Interviewer: The target is a STAS domain-containing protein from Paraglaciecola, with this sequence: MCITFTHEVDKANKLLICEVKGLVETSLDAEHLLKNVVKLAGKGQVKNVVVDVTELSIGYSSMHMANLMLTMQNEGWLVDIKIARIVEPKDNAQNLVGEMAEKYNLPIKNFDNRSDALIWLLFNK

The starting minibinder is: MTEAELEREVRELRRKLGLIGREIARLQRSPPTRKERRLIRSLRRAKAQFRKQLPEAEAELAAARARNQ

The predicted pose of the binder on its target:
């Protein structure tokens, strides 16, 4: 099983655009993906990220997911960054990610379309 | 606000307007679905908010530049 990760930095619009496909088997894999996104945003000098995860499956438990969210919050991985996630609306695991991100007050939000994601990213909140 | 801060504000407003306009155009390349029509309306509302801010920001920038001449 492999993860396919592609990205593009749109400097004119100050966006990092990512697409992730495959299966994330462990929360450590999820951590590595997130840290790579943060690294790429910093390298591109952009603070707004759109990540398409519509073809990404989550294979780790909600307990490990919650532990990851707490670690993100406590260690401040997402200072000065906003991540809009494009998700398949019926994907319960991806929906849980969005719910937990909100619970832990992380700058991560789920959308089922690019337009609503872009609106959210453009308003400073 | 300083002249530099106002220049940044005007650039950011123009960038946001351009991005929203391109997203509306993308949705209109084909006859939009009902959901896409809702999205276009939301984008137009956001565009209107930034469009209202731009003339004021431009006037403030012009005034700041006049003071610094």
């Amino acid at each position: 099983m492999c993860i396919t990760f592609t990205h593009e930095v749109d400097k004119a619009n100050k966006l990092l655009i990512c697409e992730v496909k495959g299966l994330v088997e462990t929360s450590l894999d999820a951590e590595h993906l997130l840290k790579n996104v943060v690294k790429l945003a910093g390298k591109g000098q952009v603070k707004n990220v759109v990540v398409d995860v519509t073809e990404l499956s989550i294979g780790y438990s909600s307990m490990h997911m919650a532990n990851l969210m707490l670690t993100m919050q406590n260690e401040g991985w997402l200072v000065d960054i906003k991540i809009a996630r494009i998700v398949e609306p019926k994907d319960n695991a991806q929906n849980l990610v969005g719910e937990m991100a909100e619970k832990y007050n992380l700058p991560i939000k789920n959308f089922d379309n690019r337009s609503d994601a872009l609106i959210w990213l453009l308003f400073n909140k | 606000m300083t002249e530099a801060e106002l220049e940044r504000e005007v650039r950011e407003l123009r960038r946001k307007l351009g991005l929203i306009g391109r997203e509306i155009a993308r949705l209109q390349r084909s006859p939009p679905t009902r959901k896409e029509r809702r999205l276009i309306r939301s984008l137009r509302r956001a565009k209107a908010q930034f469009r209202k801010q731009l003339p004021e920001a431009e006037a403030e920038l012009a005034a700041a530049r006049a003071r610094n001449q």

Designer: All structures and changes in binding here are computed predictions, not laboratory measurements.

Interviewer: What happens with the binder replacement L39T?

Designer: L39, on the binder's second helix, rests against target residues N113 and S115. With threonine the modelled interface deteriorates sharply, and no reliable bound arrangement emerges. The short, branched side chain may fail to reach that surface.

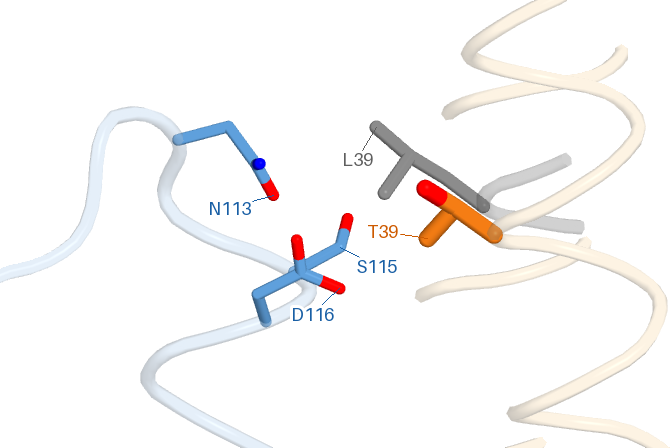
L39T is shown with the old side chain in gray, the new one in orange, and target residues N113, S115 and D116 in blue. Here and below, any dashes link polar atoms that lie close in one sampled model; the text follows the consensus of the predictions, so the two can differ.

Interviewer: And E23W, on the first helix?

Designer: E23 lies against the target's R114, S115 and L118, forming a salt bridge with R114 and a hydrogen bond with S115. The modelled interface deteriorates severely, leaving the binder's placement uncertain. Tryptophan removes the negative charge and adds bulk, and either could be responsible.

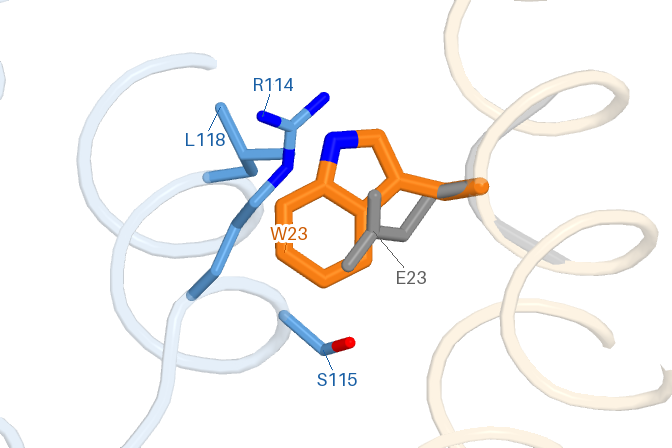
E23W is laid onto the parent's pose beside target R114, S115 and L118.

Interviewer: What about the pair E23W/A46H?

Designer: Along with the glutamate facing target R114, this replaces A46, which touches target F123 from the binder's second helix. Again the model shows a large deterioration, with no dependable pose. Tryptophan alone already does that, so histidine's own effect is unknown.

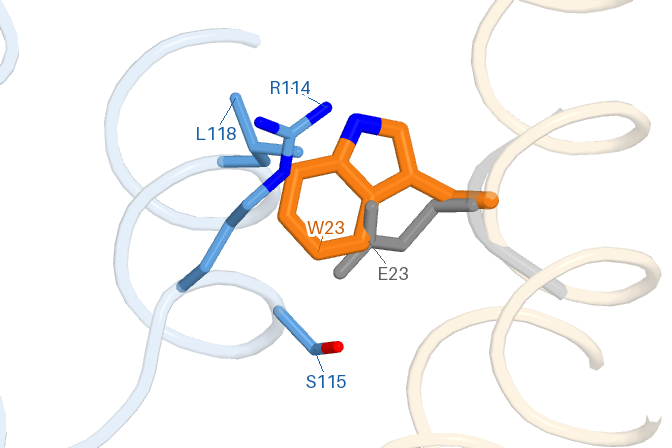
E23W from the double mutant is overlaid on the parent's pose near target R114, S115 and L118.

Interviewer: What does K35V/Q49K do?

Designer: These sit far apart along the second helix, where K35 forms a salt bridge with target D112 and Q49 leans on target F123. The modelled interface deteriorates badly, and there is no trustworthy complex to inspect. Valine cannot keep the salt bridge, and lysine brings a charge next to a hydrophobic ring, but this mutant cannot separate the two effects.

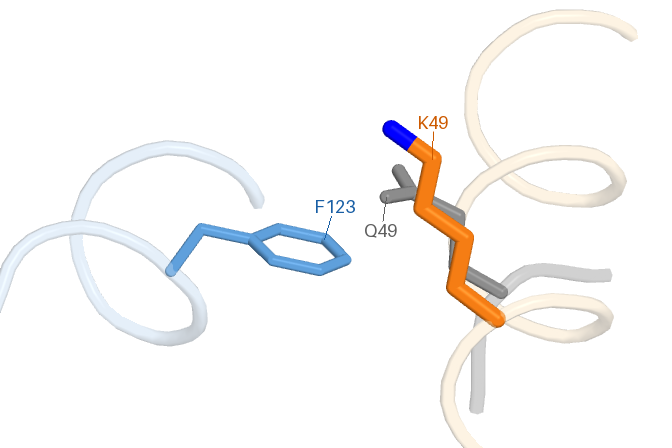
Q49K is shown beside target F123.

Interviewer: How does E23Q fare?

Designer: Glutamine keeps the size of the glutamate that pairs with target R114, but is neutral. The modelled interface deteriorates greatly, and the binder cannot be placed with confidence. With shape nearly preserved, the lost charge is the likely cause.

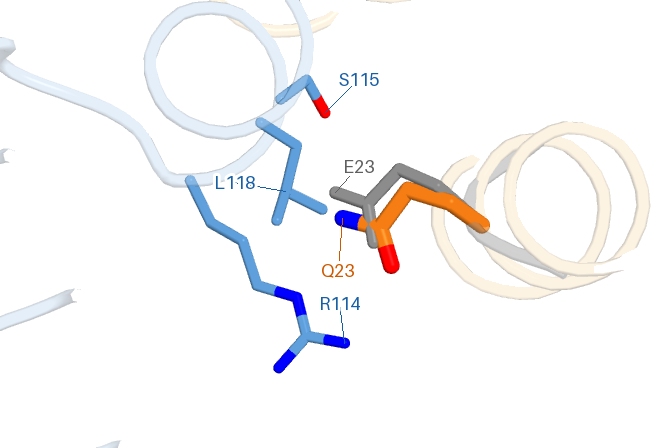
E23Q is superimposed on the parent's pose, with target R114, S115 and L118.

Interviewer: What comes of L39E/Q49I?

Designer: The parent sequence is still the starting one, with L39 against target N113 and S115, and Q49 against target F123. Here the modelled interface improves, and this mutant becomes the parent sequence.

E39 keeps both of leucine's contacts and adds a hydrogen bond to S115, while I49 stays on F123. Nearby, the binder's A46 gains contact with target I119, E23 lets go of target S115, and K35 trades its salt bridge with target D112 for a hydrogen bond to that residue's backbone. A carboxylate plausibly suits the serine hydroxyl, and isoleucine the aromatic ring, though this pair alone does not show which matters.

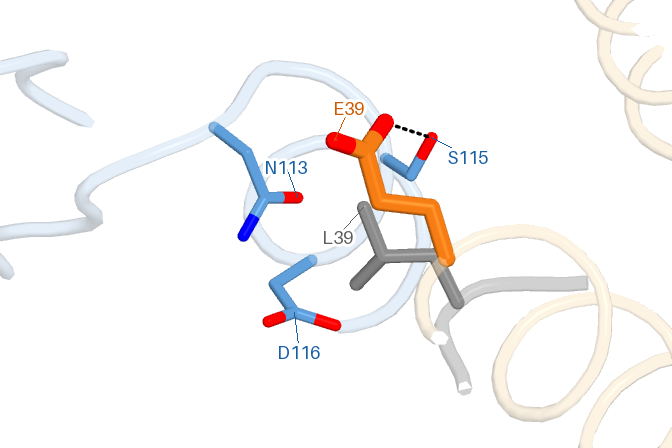
L39E is shown with target N113, S115 and D116.

Interviewer: On that background, what is the effect of F50I?

Designer: F50, on the second helix, sits against the target's hydrophobic L122 and F123. The replacement makes the modelled interface deteriorate. I50 still touches F123 but no longer reaches L122, and its binder neighbour I49 loses contact with F123 too. The broad ring seems to span this patch in a way the smaller isoleucine cannot, so hydrophobic character alone is probably not enough.

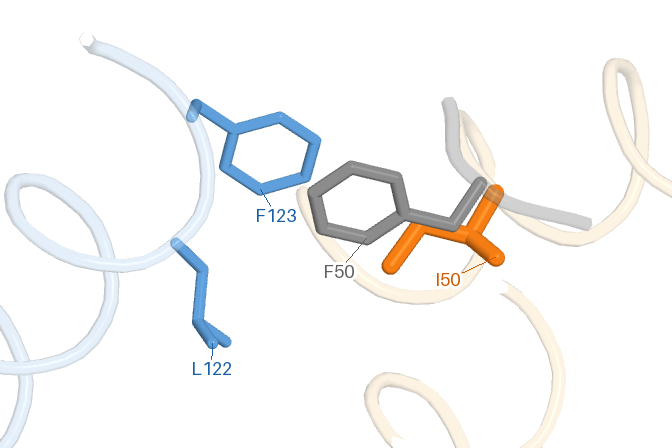
F50I appears next to target L122 and F123.

Interviewer: And K35N?

Designer: In the parent sequence, K35 donates a hydrogen bond to the backbone of D112, in a target loop. The modelled interface is essentially unchanged. N35 makes no lasting contact with the target, which suggests that the lysine's bond contributes little. The parent sequence keeps K35.

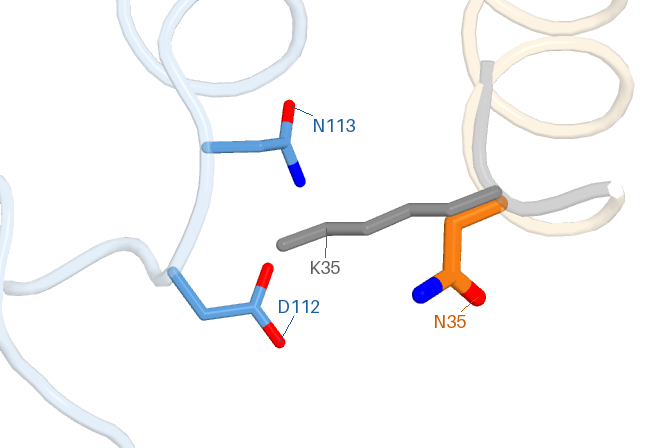
K35N is drawn with target D112 and N113.

Interviewer: What happens with E23F?

Designer: E23 now touches target R114 and L118 and retains its salt bridge with R114. There is a steep deterioration in the modelled interface, and the prediction settles on no convincing arrangement. Phenylalanine could in principle lie against a leucine, but it cannot supply the countercharge for the arginine, and its ring may also crowd the site.

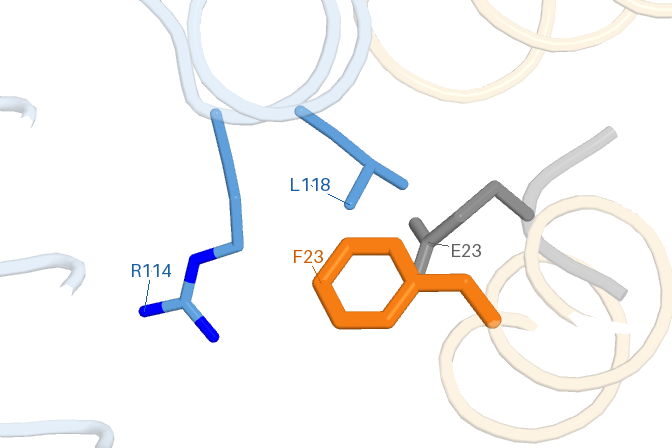
E23F is shown near target R114 and L118.

Interviewer: How about S42Y?

Designer: S42, on the second helix, only grazes target D116 and I119. With tyrosine the modelled interface deteriorates heavily, and the binder's position becomes unreliable. There are no new contacts to read, but the long aromatic side chain may fit poorly against this part of the target helix.

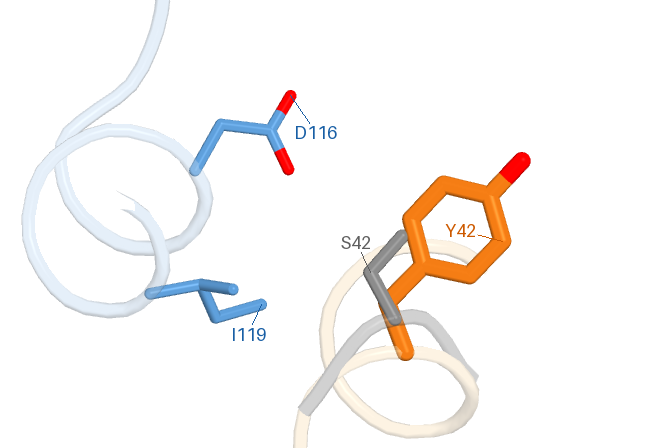
S42Y is shown facing target D116 and I119.

Interviewer: What is the result of R22H/E23N?

Designer: These are neighbours on the first helix. R22 hydrogen bonds to target N13, while E23 pairs with target R114 and touches L118. The modelled interface deteriorates.

H22 has no steady partner, and N23 keeps only the contact with L118. The binder's R26 is no longer close to the like charge of target R114, but any relief is evidently not enough. Losing the salt bridge fits the other results at position 23, although the lost bond to N13 may contribute as well.

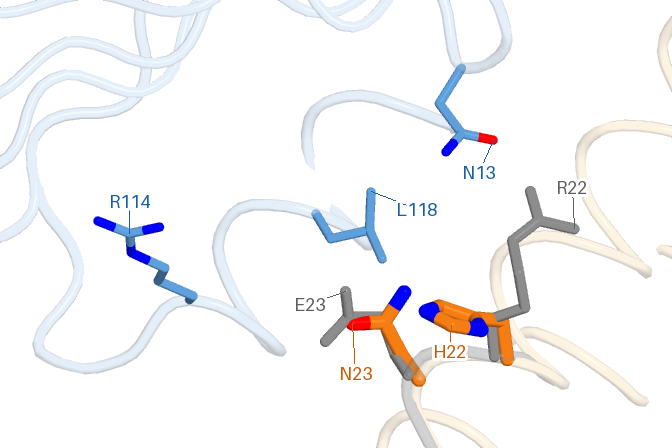
R22H and E23N are shown with target N13, R114 and L118.

Interviewer: What does S42H do?

Designer: It replaces the same serine that brushes target D116 and I119. The modelled interface improves, and H42 joins E39 and I49 in the parent sequence. The histidine forms a hydrogen bond with D116. Its ring nitrogen probably offers a donor at a suitable distance from the carboxylate, where serine is too short and tyrosine carries its hydroxyl too far out.

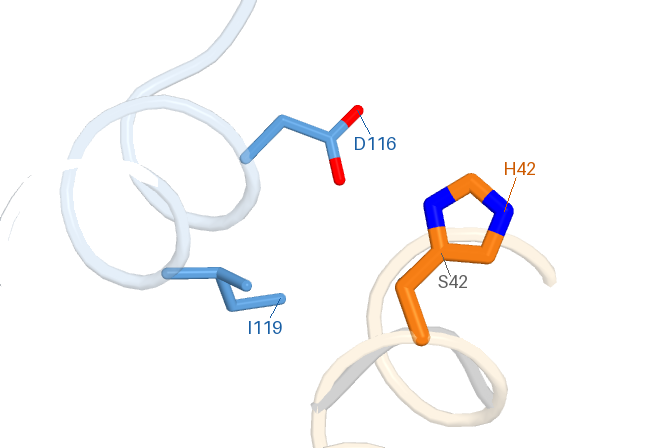
S42H appears beside target D116 and I119.

Interviewer: And E39L, which restores the starting residue?

Designer: E39 lies against target N113 and S115 and hydrogen bonds to S115. On returning to leucine, the modelled interface deteriorates sharply. L39 touches the same two residues but cannot make the bond. The binder's E23 regains its contact and hydrogen bond with S115, and K35 switches from the backbone of target D112 back to the salt bridge, yet these do not compensate.

This mutant isolates position 39 and shows that glutamate matters to the prediction in its own right, probably because this polar spot rewards a hydrogen bond acceptor over packing alone.

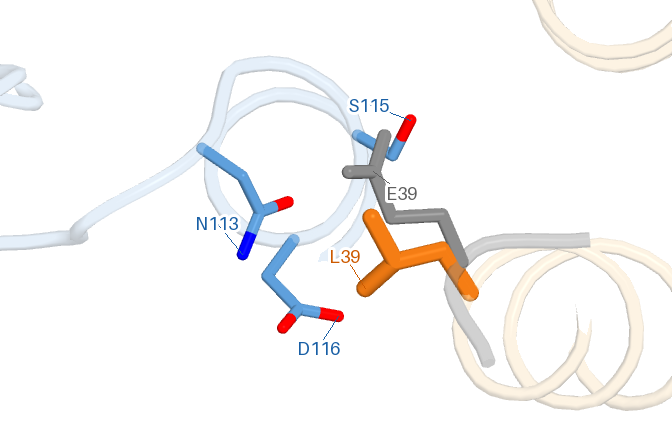
E39L is drawn with target N113, S115 and D116.

Interviewer: How does L19Q/E39T turn out?

Designer: L19, on the first helix, nestles against target N13 and L122, and E39 holds the bond to target S115. The deterioration of the modelled interface is large, with no credible bound structure. Glutamine puts a polar group by a hydrophobic leucine, and threonine may be too short to stand in for glutamate. Threonine at 39 also fares badly in the starting sequence, so the cost of L19Q itself is unclear.

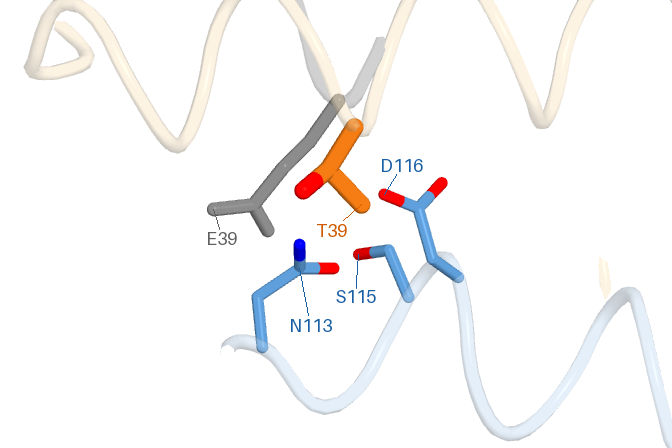
E39T from the double mutant is laid onto the parent's pose near target N113, S115 and D116.

Interviewer: What about R26S/A46V?

Designer: R26, on the first helix, sits close to another positive charge, target R114. A46 fits against target I119 and F123. The modelled interface deteriorates severely, and where the binder sits is left in doubt. Removing a repulsion would ordinarily be expected to help, so one guess is that branched valine is too large for the space alanine occupies. Neither replacement is tested alone, however, so the cause remains open.

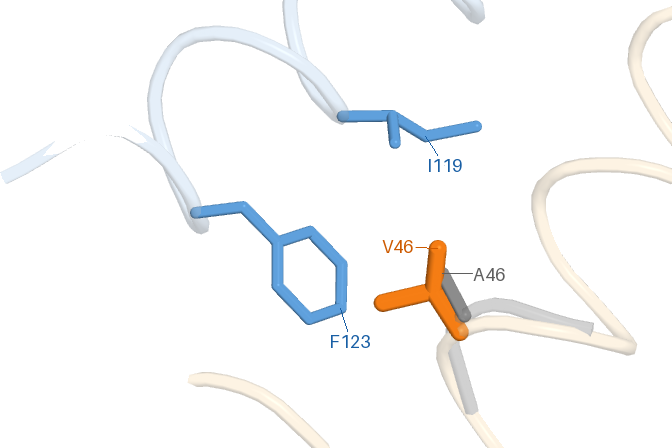
A46V is overlaid on the parent's pose beside target I119 and F123.

Interviewer: What happens with R15A?

Designer: R15, on the first helix, lies along target N13 and K14 and hydrogen bonds to the backbone of N13, with its positive charge near that of K14. With alanine the modelled interface improves, so A15 is carried into the parent sequence.

A15 touches target A12 and hydrogen bonds to N13 through its own backbone. The backbone of the binder's K16 also gains a bond to N13, and R22 exchanges its bond to N13 for a salt bridge with target D10. Removing bulk and a repelling charge plausibly lets the helix settle closer to the target.

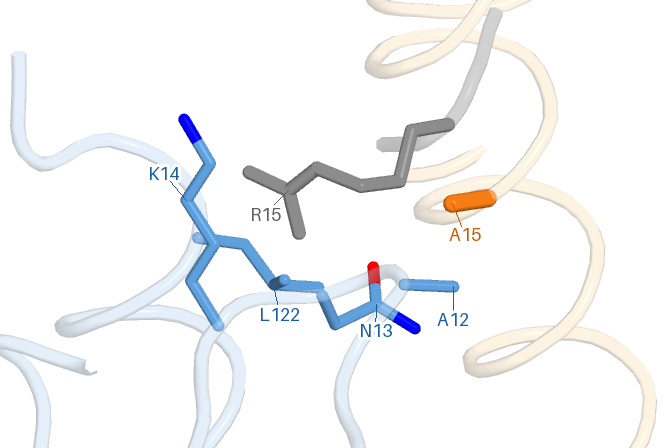
R15A is shown with target A12, N13, K14 and L122.

Interviewer: And K16Y, at the adjacent position?

Designer: Besides its backbone bond to target N13, K16 rests on target L122 and hydrogen bonds to that residue's backbone. Tyrosine makes the modelled interface deteriorate greatly, and no dependable pose remains. Lysine offers a flexible hydrocarbon stem for packing and an amine for a backbone carbonyl, a combination that a rigid ring probably cannot reproduce here.

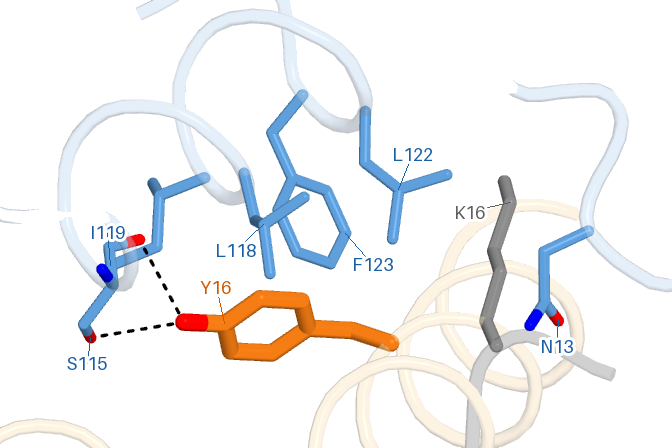
K16Y is shown among target N13, S115, L118, I119, L122 and F123.

Interviewer: What does H42Y/P55A give?

Designer: H42 hydrogen bonds to target D116, while P55, farther along the second helix, has no consistent contact with the target. The modelled interface deteriorates. Y42 only skims D116 and I119, without the hydrogen bond, and A55 finds no steady partner either. The lost bond is the likelier explanation, in keeping with tyrosine's earlier showing at 42, though replacing proline could also alter the helix.

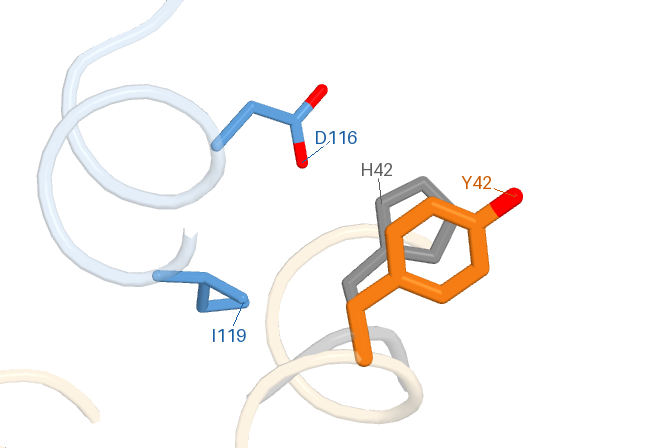
H42Y is drawn next to target D116 and I119.

Interviewer: How does E23Q behave in this parent sequence?

Designer: E23 still touches target R114 and L118 and forms the salt bridge with R114. The modelled interface deteriorates, though less drastically than with the same replacement in the starting sequence. Q23 keeps both packing contacts and adds a hydrogen bond to target S115, but the salt bridge is gone. The neutral bond seems a poor substitute for the charge pair, and the contacts gained elsewhere may be what keeps the binder in place.

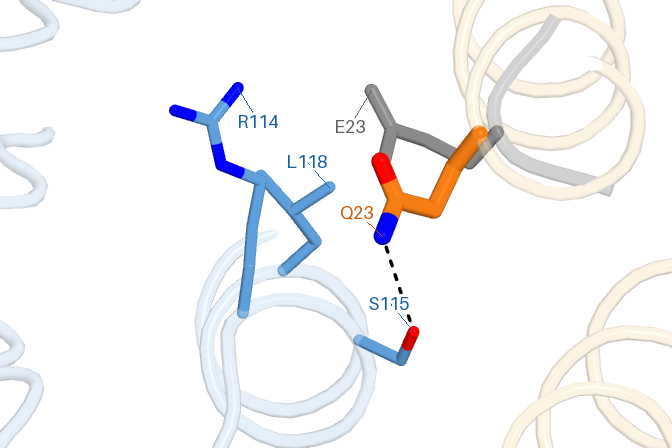
E23Q is shown with target R114, S115 and L118.

Interviewer: Which design ranks best overall?

Designer: It is R15A/L39E/S42H/Q49I, whose modelled interface is confidently predicted and greatly improved over the start. Its sequence is: MTEAELEREVRELRAKLGLIGREIARLQRSPPTRKERREIRHLRRAKAIFRKQLPEAEAELAAARARNQ

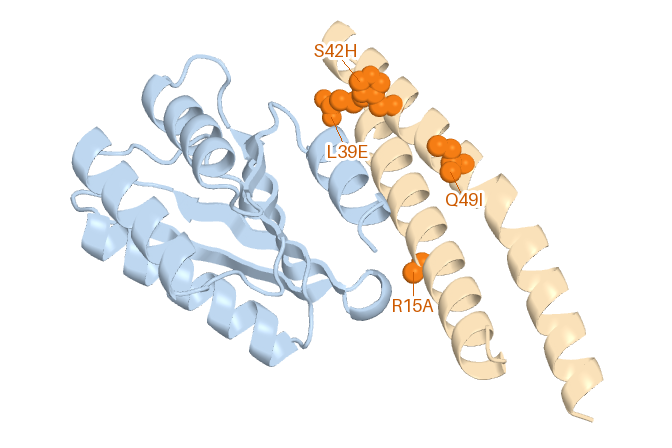
The whole final complex is shown with the target in pale blue, the binder in pale orange, and the side chains of R15A/L39E/S42H/Q49I as orange spheres.

Interviewer: What does this target want from a binder?

Designer: The predictions favor a matched polar partner for each of three consecutive target residues: glutamate at binder position 23 for R114, glutamate at 39 for S115, and histidine at 42 for D116. Beside these, the target's hydrophobic I119, L122 and F123 are covered by the binder's L19, I20, L43, A46, I49 and F50, with the aromatic ring preferred over isoleucine at 50. On the first helix, the predictions favor a small, uncharged residue at 15, near target A12 to K14, and lysine at 16 to reach the backbone of target L122. Position 35 looks more tolerant, at least of asparagine.

They disfavor losing the negative charge at 23, leucine or threonine at 39, and tyrosine at 16 or 42. Enlarging A46, making L19 polar or putting lysine at 49 may also be costly, but that evidence comes only from double mutants.